The surface this nanobody covers on adenosylcobinamide kinase centers on the exposed edge of a beta strand. Helices and loops flank that edge, and glutamates and aspartates are scattered along and around it.

Target sequence: MTAVTLLIGGARSGKSALAGELAKKWGGPVTFIATGEARDDEMAARIARHRDERDETWTTVEEPIEIAKTIAEVAAEDLVILDCLTLWASNLMDRGSDPRDGEARAREASSALSRRNTPAIVITNEVGSGIVPDNELARAYRDLLGSINSIFAADATHVLFVSAGRVTPMKRTDEVIDDVLDR

Starting nanobody: EVQLVESGGGLVQAGGSLRLFCAASGFTDRFSTFAWLRQAPGKRREWVAYIRSDGDTYYADSVRDRFTISRDNAKNTVSLQMNSLKPEDTAIYFCAASSLSIVYINGGVNGFHHWGQGTQVTVSS

Predicted complex (target, then binder):
Amino acid sequence: MTAVTLLIGGARSGKSALAGELAKKWGGPVTFIATGEARDDEMAARIARHRDERDETWTTVEEPIEIAKTIAEVAAEDLVILDCLTLWASNLMDRGSDPRDGEARAREASSALSRRNTPAIVITNEVGSGIVPDNELARAYRDLLGSINSIFAADATHVLFVSAGRVTPMKRTDEVIDDVLDR
Amino acid sequence: EVQLVESGGGLVQAGGSLRLFCAASGFTDRFSTFAWLRQAPGKRREWVAYIRSDGDTYYADSVRDRFTISRDNAKNTVSLQMNSLKPEDTAIYFCAASSLSIVYINGGVNGFHHWGQGTQVTVSS
Repeated sequence: MTAVTLLIGGARSGKSALAGELAKKWGGPVTFIATGEARDDEMAARIARHRDERDETWTTVEEPIEIAKTIAEVAAEDLVILDCLTLWASNLMDRGSDPRDGEARAREASSALSRRNTPAIVITNEVGSGIVPDNELARAYRDLLGSINSIFAADATHVLFVSAGRVTPMKRTDEVIDDVLDR
Repeated sequence: EVQLVESGGGLVQAGGSLRLFCAASGFTDRFSTFAWLRQAPGKRREWVAYIRSDGDTYYADSVRDRFTISRDNAKNTVSLQMNSLKPEDTAIYFCAASSLSIVYINGGVNGFHHWGQGTQVTVSS
């Protein structure tokens, strides 16, 4: 049994801080997979934040595209942080991948996490709650990330919605259907 | 089979220089990161320097400005030029490789999948 936890929420919701706290409480070795370039200012800040707070063994890896392969190559004893599906989806679109390829890659990556014997934390943004974008590229991105989020959420042990520095677990639909129907 | 073989170790006076070499053979195209690590007597193995496939280099603070890591992809070699050596640099030096594109390591060796046998460097007073 391995716990795969999906942290989902808006920008600046506290997802990265929560991932850091989970890794600190884990107390064992950690591999942090950055899907953004380490030289990007935002990603560099995320990497530096996690680096500065560590007593445990910590490895940071840059992988913008081949996350399933990278996950499979992480040391067996490491907790994995995947930061993030948001940038990963953007990277896939920038390379011209069709949506079916992106979804296939997400299934492979989610499966690779589930096969591990250590915890994994996956960070992503919620999409689709706002105004529908007025251009085709933005709509395609929203739809792709939404599909990727659903694939990871279906396989995750925990899905935690993070907003304003607070967190709530999200129930699976099959857990709720009977309650709604009072069965 | 992937093999990493170190050479160039030996005895040197404080203030002197040595150049270590690591020859890689086998399916080396898969390696994104090469590193040099060292282990002094009674100490944990620590990273010294690493070099990524894009040529970016990183150094431990204790060796910055004294050591230079480089790679020669045509010869499948990685080298470590060590200048201004101190007795504290005395250790077994290991070449290591990872398929992971590593940008930061703290405290460990978990990111490296293949290791050489090590070469002894001894720096005398």

Every statement about binding here comes from a calculation on a predicted structure, with nothing measured. Residues are numbered sequentially along each chain, not by an antibody scheme.

The nanobody's CDR3 loop pairs with the strand: binder S101, V103, Y104 and N106 form backbone hydrogen bonds with target E62, T60 and W58. From CDR2, R52 and D56 add salt bridges to target E62 and R39, respectively. Each variant is made from the best design so far, the incumbent, and a mutation is kept only if it improves on that design.

The first mutation, I102L, moves the branch point of a CDR3 side chain that rests against target T59. Predicted binding is much weaker. The leucine only grazes target T59, T60 and V61, and binder N110 loses its contact with target E77. Isoleucine branches close to the backbone, which probably suits both the extended strand and the fit against T59.

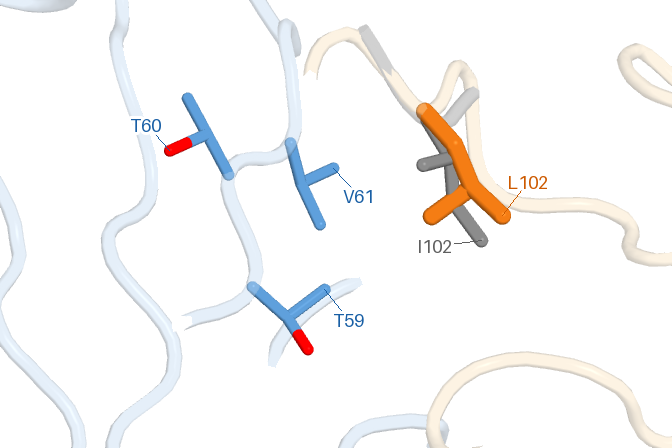
I102L beside target T59, T60 and V61, with the old side chain in gray, the new one in orange and target residues in blue. Only one of the repeated predictions is pictured each time, with dashes for its possible hydrogen bonds; the discussion ignores those that don't recur across predictions.

N106G removes a CDR3 side chain that hydrogen-bonds to the backbone of target E56. Predicted affinity is about the same. Glycine keeps the backbone pairing with target W58, while binder G107 and G108 gain backbone hydrogen bonds to E56 that may make up for the loss.

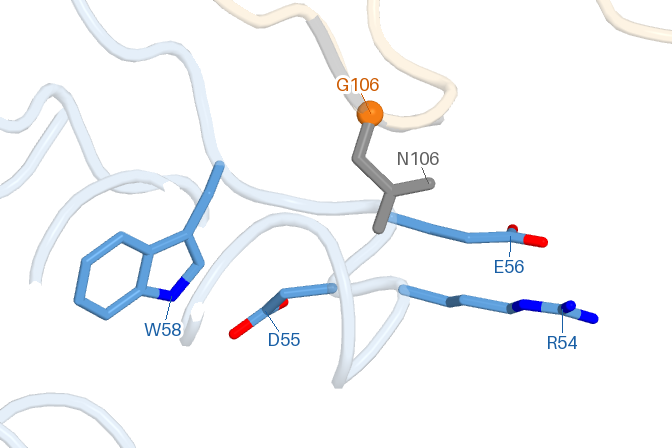
N106G with target R54, D55, E56 and W58.

N106S replaces the same asparagine, bonded to target E56 and W58, with a shorter polar residue. The calculation shows no real preference. Serine hydrogen-bonds to the backbone of both residues and preserves the strand pairing, so it appears to do the same job.

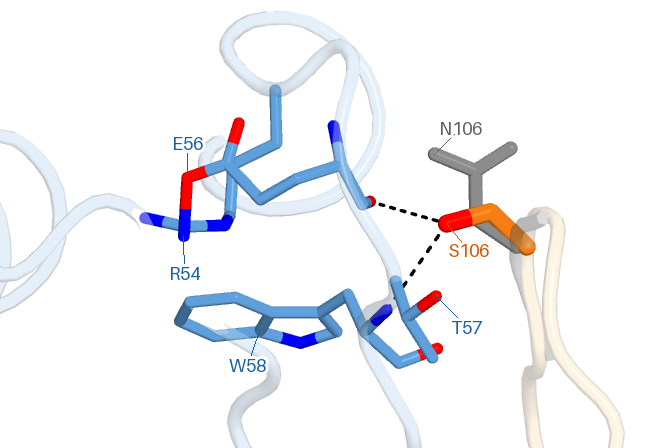
N106S with target R54, E56, T57 and W58.

N106L trades the amide that reaches target E56 for a hydrophobic group of similar size. This variant is a far poorer predicted binder. It cannot be placed reliably on the target, leaving no contacts to interpret. Leucine may be too bulky to sit against backbone groups it cannot hydrogen-bond with, a problem glycine would avoid.

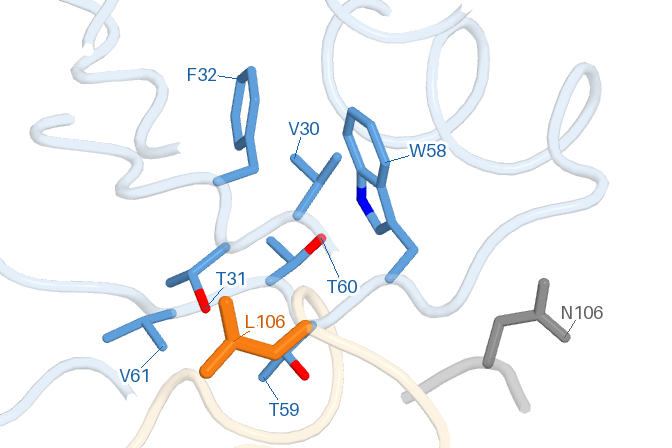
N106L laid onto the incumbent's pose, near target V30 to F32 and W58 to V61.

N106P puts a ring where asparagine pairs its backbone with target W58. The mutation is predicted to weaken binding greatly, and again no dependable binding arrangement emerges. Proline lacks a backbone NH and restricts the chain's shape, so it probably disrupts the pairing that asparagine, glycine and serine all allow.

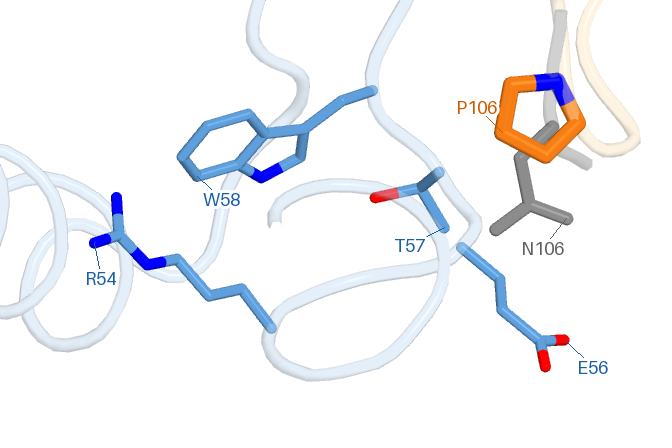
N106P with target R54, E56, T57 and W58.

Near the start of CDR3, S99R replaces a serine that hydrogen-bonds to target E73, on a helix. Predicted affinity is higher, and this variant becomes the incumbent. Arginine lies against E73 and forms a salt bridge with it, likely gaining from both the opposite charge and the larger contact surface.

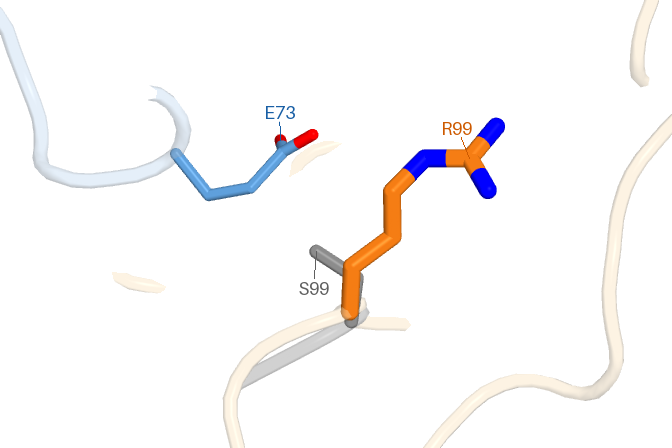
S99R beside target E73.

R99D reverses the charge of the arginine now paired with target E73. The calculation strongly disfavors it. Aspartate still touches E73, but brings two negative charges together. The order at this position, arginine above serine and aspartate well below arginine, suggests that charge matters more than contact alone.

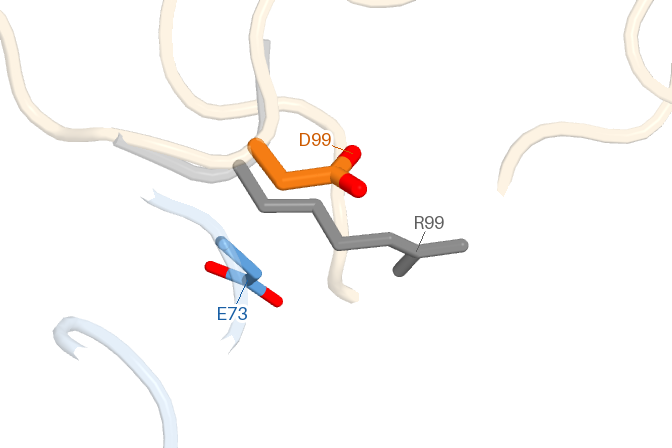
R99D beside target E73.

Further along CDR3, N110R changes a residue that touches target A75 and E77 and hydrogen-bonds to D78. Predicted binding is weaker. The arginine forms a salt bridge with D78, hydrogen-bonds to target T59 and also reaches target P29 and T57. Binder N106 gains a bond to the backbone of target R54, but binder I102 loses its packing against T59. The long side chain may cost more to accommodate than its new contacts return.

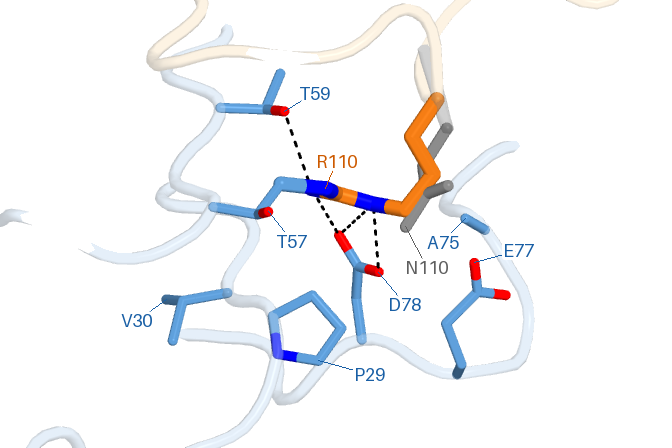
N110R among target P29, T57, T59, A75, E77 and D78.

In CDR1, S32K lengthens a serine that has no consistent contact with the target. The result is a better predicted binder, so the incumbent now carries K32 along with R99. The lysine forms a salt bridge with target E63, apparently spanning a gap that serine could not.

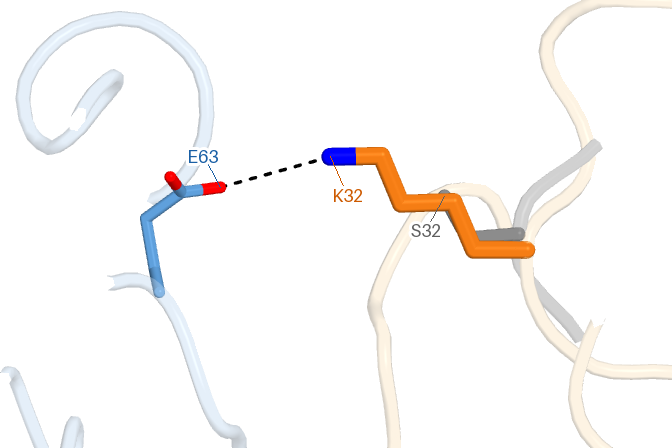
S32K beside target E63.

N110R is tried again on this incumbent, where the asparagine touches target A75 and E77 and hydrogen-bonds to E77 and D78. Predicted affinity is again lower. Arginine makes its salt bridge with D78 but gives up A75 and the hydrogen bond to E77. Elsewhere, binder D56 pairs with target R39, while binder V103 touches target E62 and binder D54 brings a like charge near it. I102 keeps its contact this time, so that loss cannot explain both results. Compact asparagine may simply fit this target loop better.

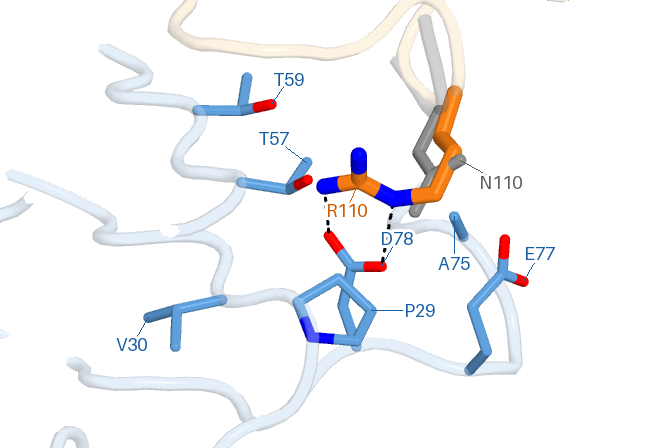
N110R on the K32 design, among target P29, T57, A75, E77 and D78.

Y58A strips the aromatic ring from a CDR2 residue with no lasting target contact. Predicted binding is essentially unchanged. Alanine makes no contact either, consistent with a position outside the interface.

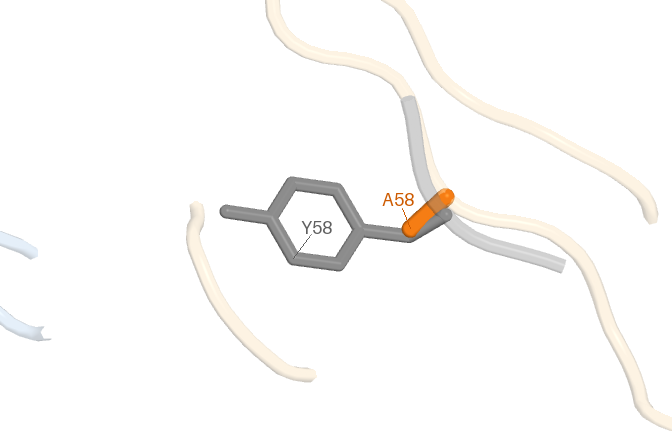
Y58A, with no target residue close enough to draw.

R30S removes a positive charge from CDR1, at another position that does not steadily engage the target. Predicted affinity stays about level. Serine also finds no partner, which suggests that a positive charge this far from the target's acids contributes little.

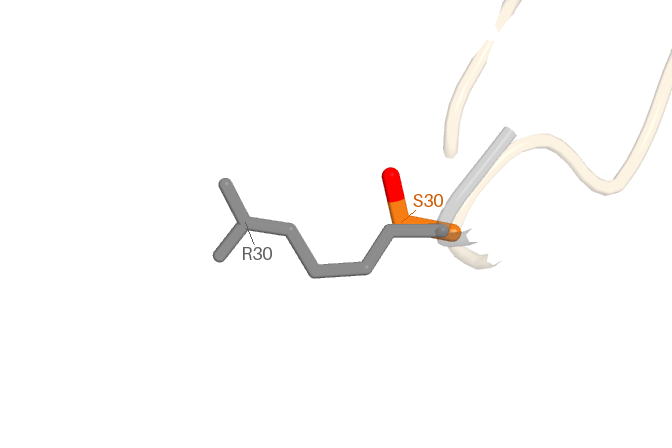
R30S, with no target residue within drawing range.

K32R exchanges the lysine paired with target E63 for another long, basic residue. It is neither favored nor disfavored by the calculation, and lysine stays. Arginine keeps the salt bridge, though binder D54 now lies near the like charge of target E62. Either positive group seems to serve.

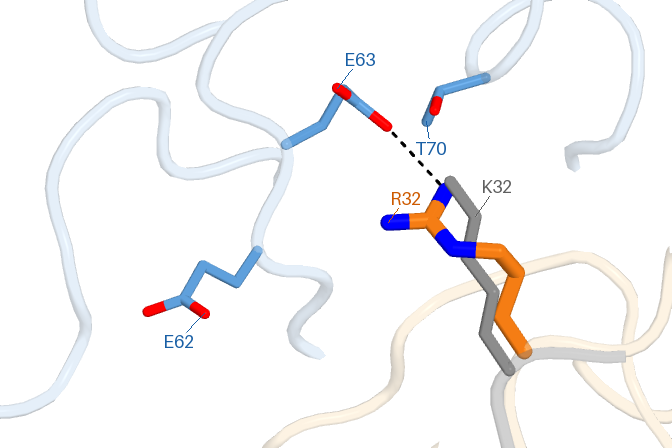
K32R with target E62, E63 and T70.

Back in CDR2, R52F puts an aromatic ring in place of the arginine that forms a salt bridge with target E62. This is predicted to weaken binding. Phenylalanine makes no stable contact, and binder N110 slips away from target A75. The lost bridge is one possible cause, and a hydrophobic ring without a partner is another.

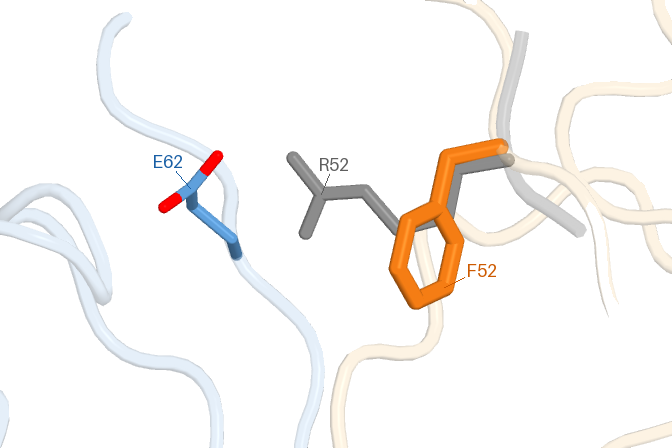
R52F near target E62.

R52N replaces that same partner of target E62 with a small, neutral polar residue. Predicted binding hardly changes, and R52 is retained. Asparagine has no regular target contact, and binder D54 ends up close to E62. The salt bridge therefore looks dispensable, and its loss alone does not explain the phenylalanine result.

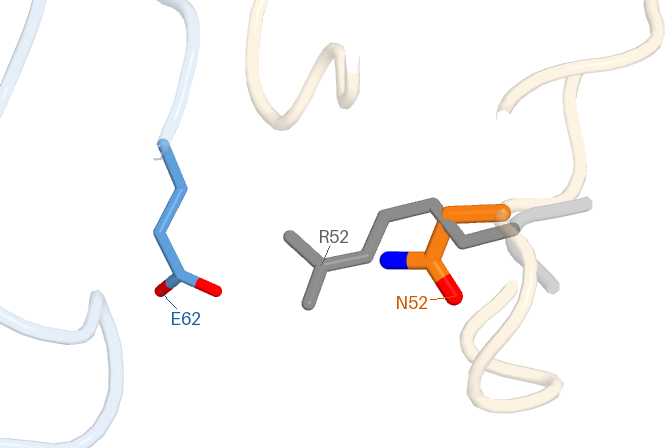
R52N near target E62.

G111P restricts a flexible CDR3 glycine that has no steady hold on the target. Predicted binding is stronger, and the mutation joins the incumbent. The proline ring sits against target T59 and may also stiffen the loop in a useful shape. Unlike binder position 106, this site has no backbone pairing with the target to lose.

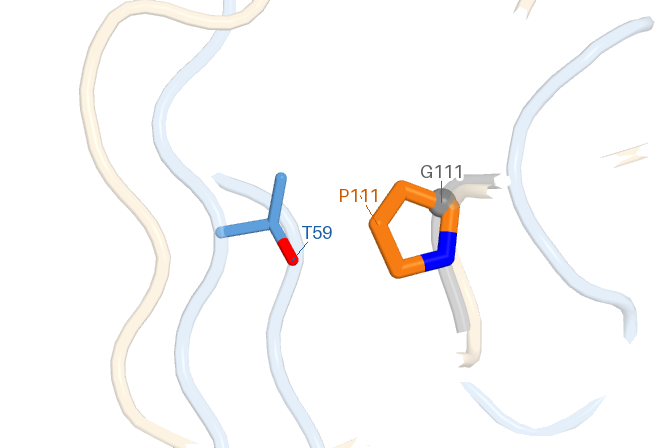
G111P beside target T59.

R52D reverses the charge of the CDR2 arginine that pairs with target E62. The variant is a poorer predicted binder. Aspartate makes no persistent contact, but neither did the tolerated asparagine, so longer-range repulsion from the acidic surface is a plausible cause.

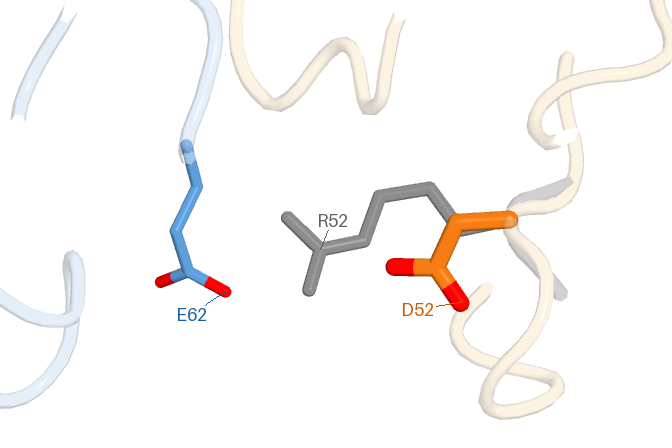
R52D near target E62.

The best design overall is S32K+S99R+G111P. It is a far better predicted binder than the starting nanobody, and its interface is modelled with confidence.

Final sequence: EVQLVESGGGLVQAGGSLRLFCAASGFTDRFKTFAWLRQAPGKRREWVAYIRSDGDTYYADSVRDRFTISRDNAKNTVSLQMNSLKPEDTAIYFCAASRLSIVYINGGVNPFHHWGQGTQVTVSS

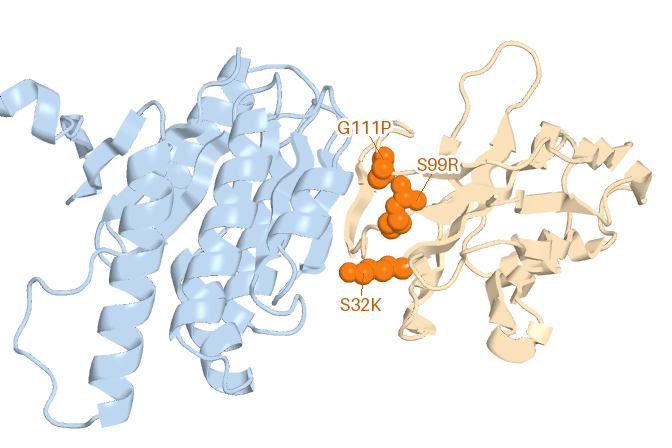
The final complex, with the target in pale blue, the binder in pale orange and the side chains of S32K+S99R+G111P as orange spheres.

On this target, the predictions favor a CDR3 that pairs its backbone with the strand from target W58 to E62. Binder L100, V103 and Y104 supply packing around it, though none was varied. Binder position 102 prefers isoleucine to leucine, and 106 accepts asparagine, serine or glycine but disfavors leucine and proline. Proline is favored at binder 111, where it meets target T59.

Around that core, the calculation rewards long, positive side chains that reach particular glutamates: arginine at binder 99 for target E73, and lysine or arginine at binder 32 for target E63. Binder 52 does about equally well with arginine or asparagine. The binder residues to avoid are aspartate at 99 or 52, phenylalanine at 52, and arginine at 110, where predicted binding weakens despite a new salt bridge.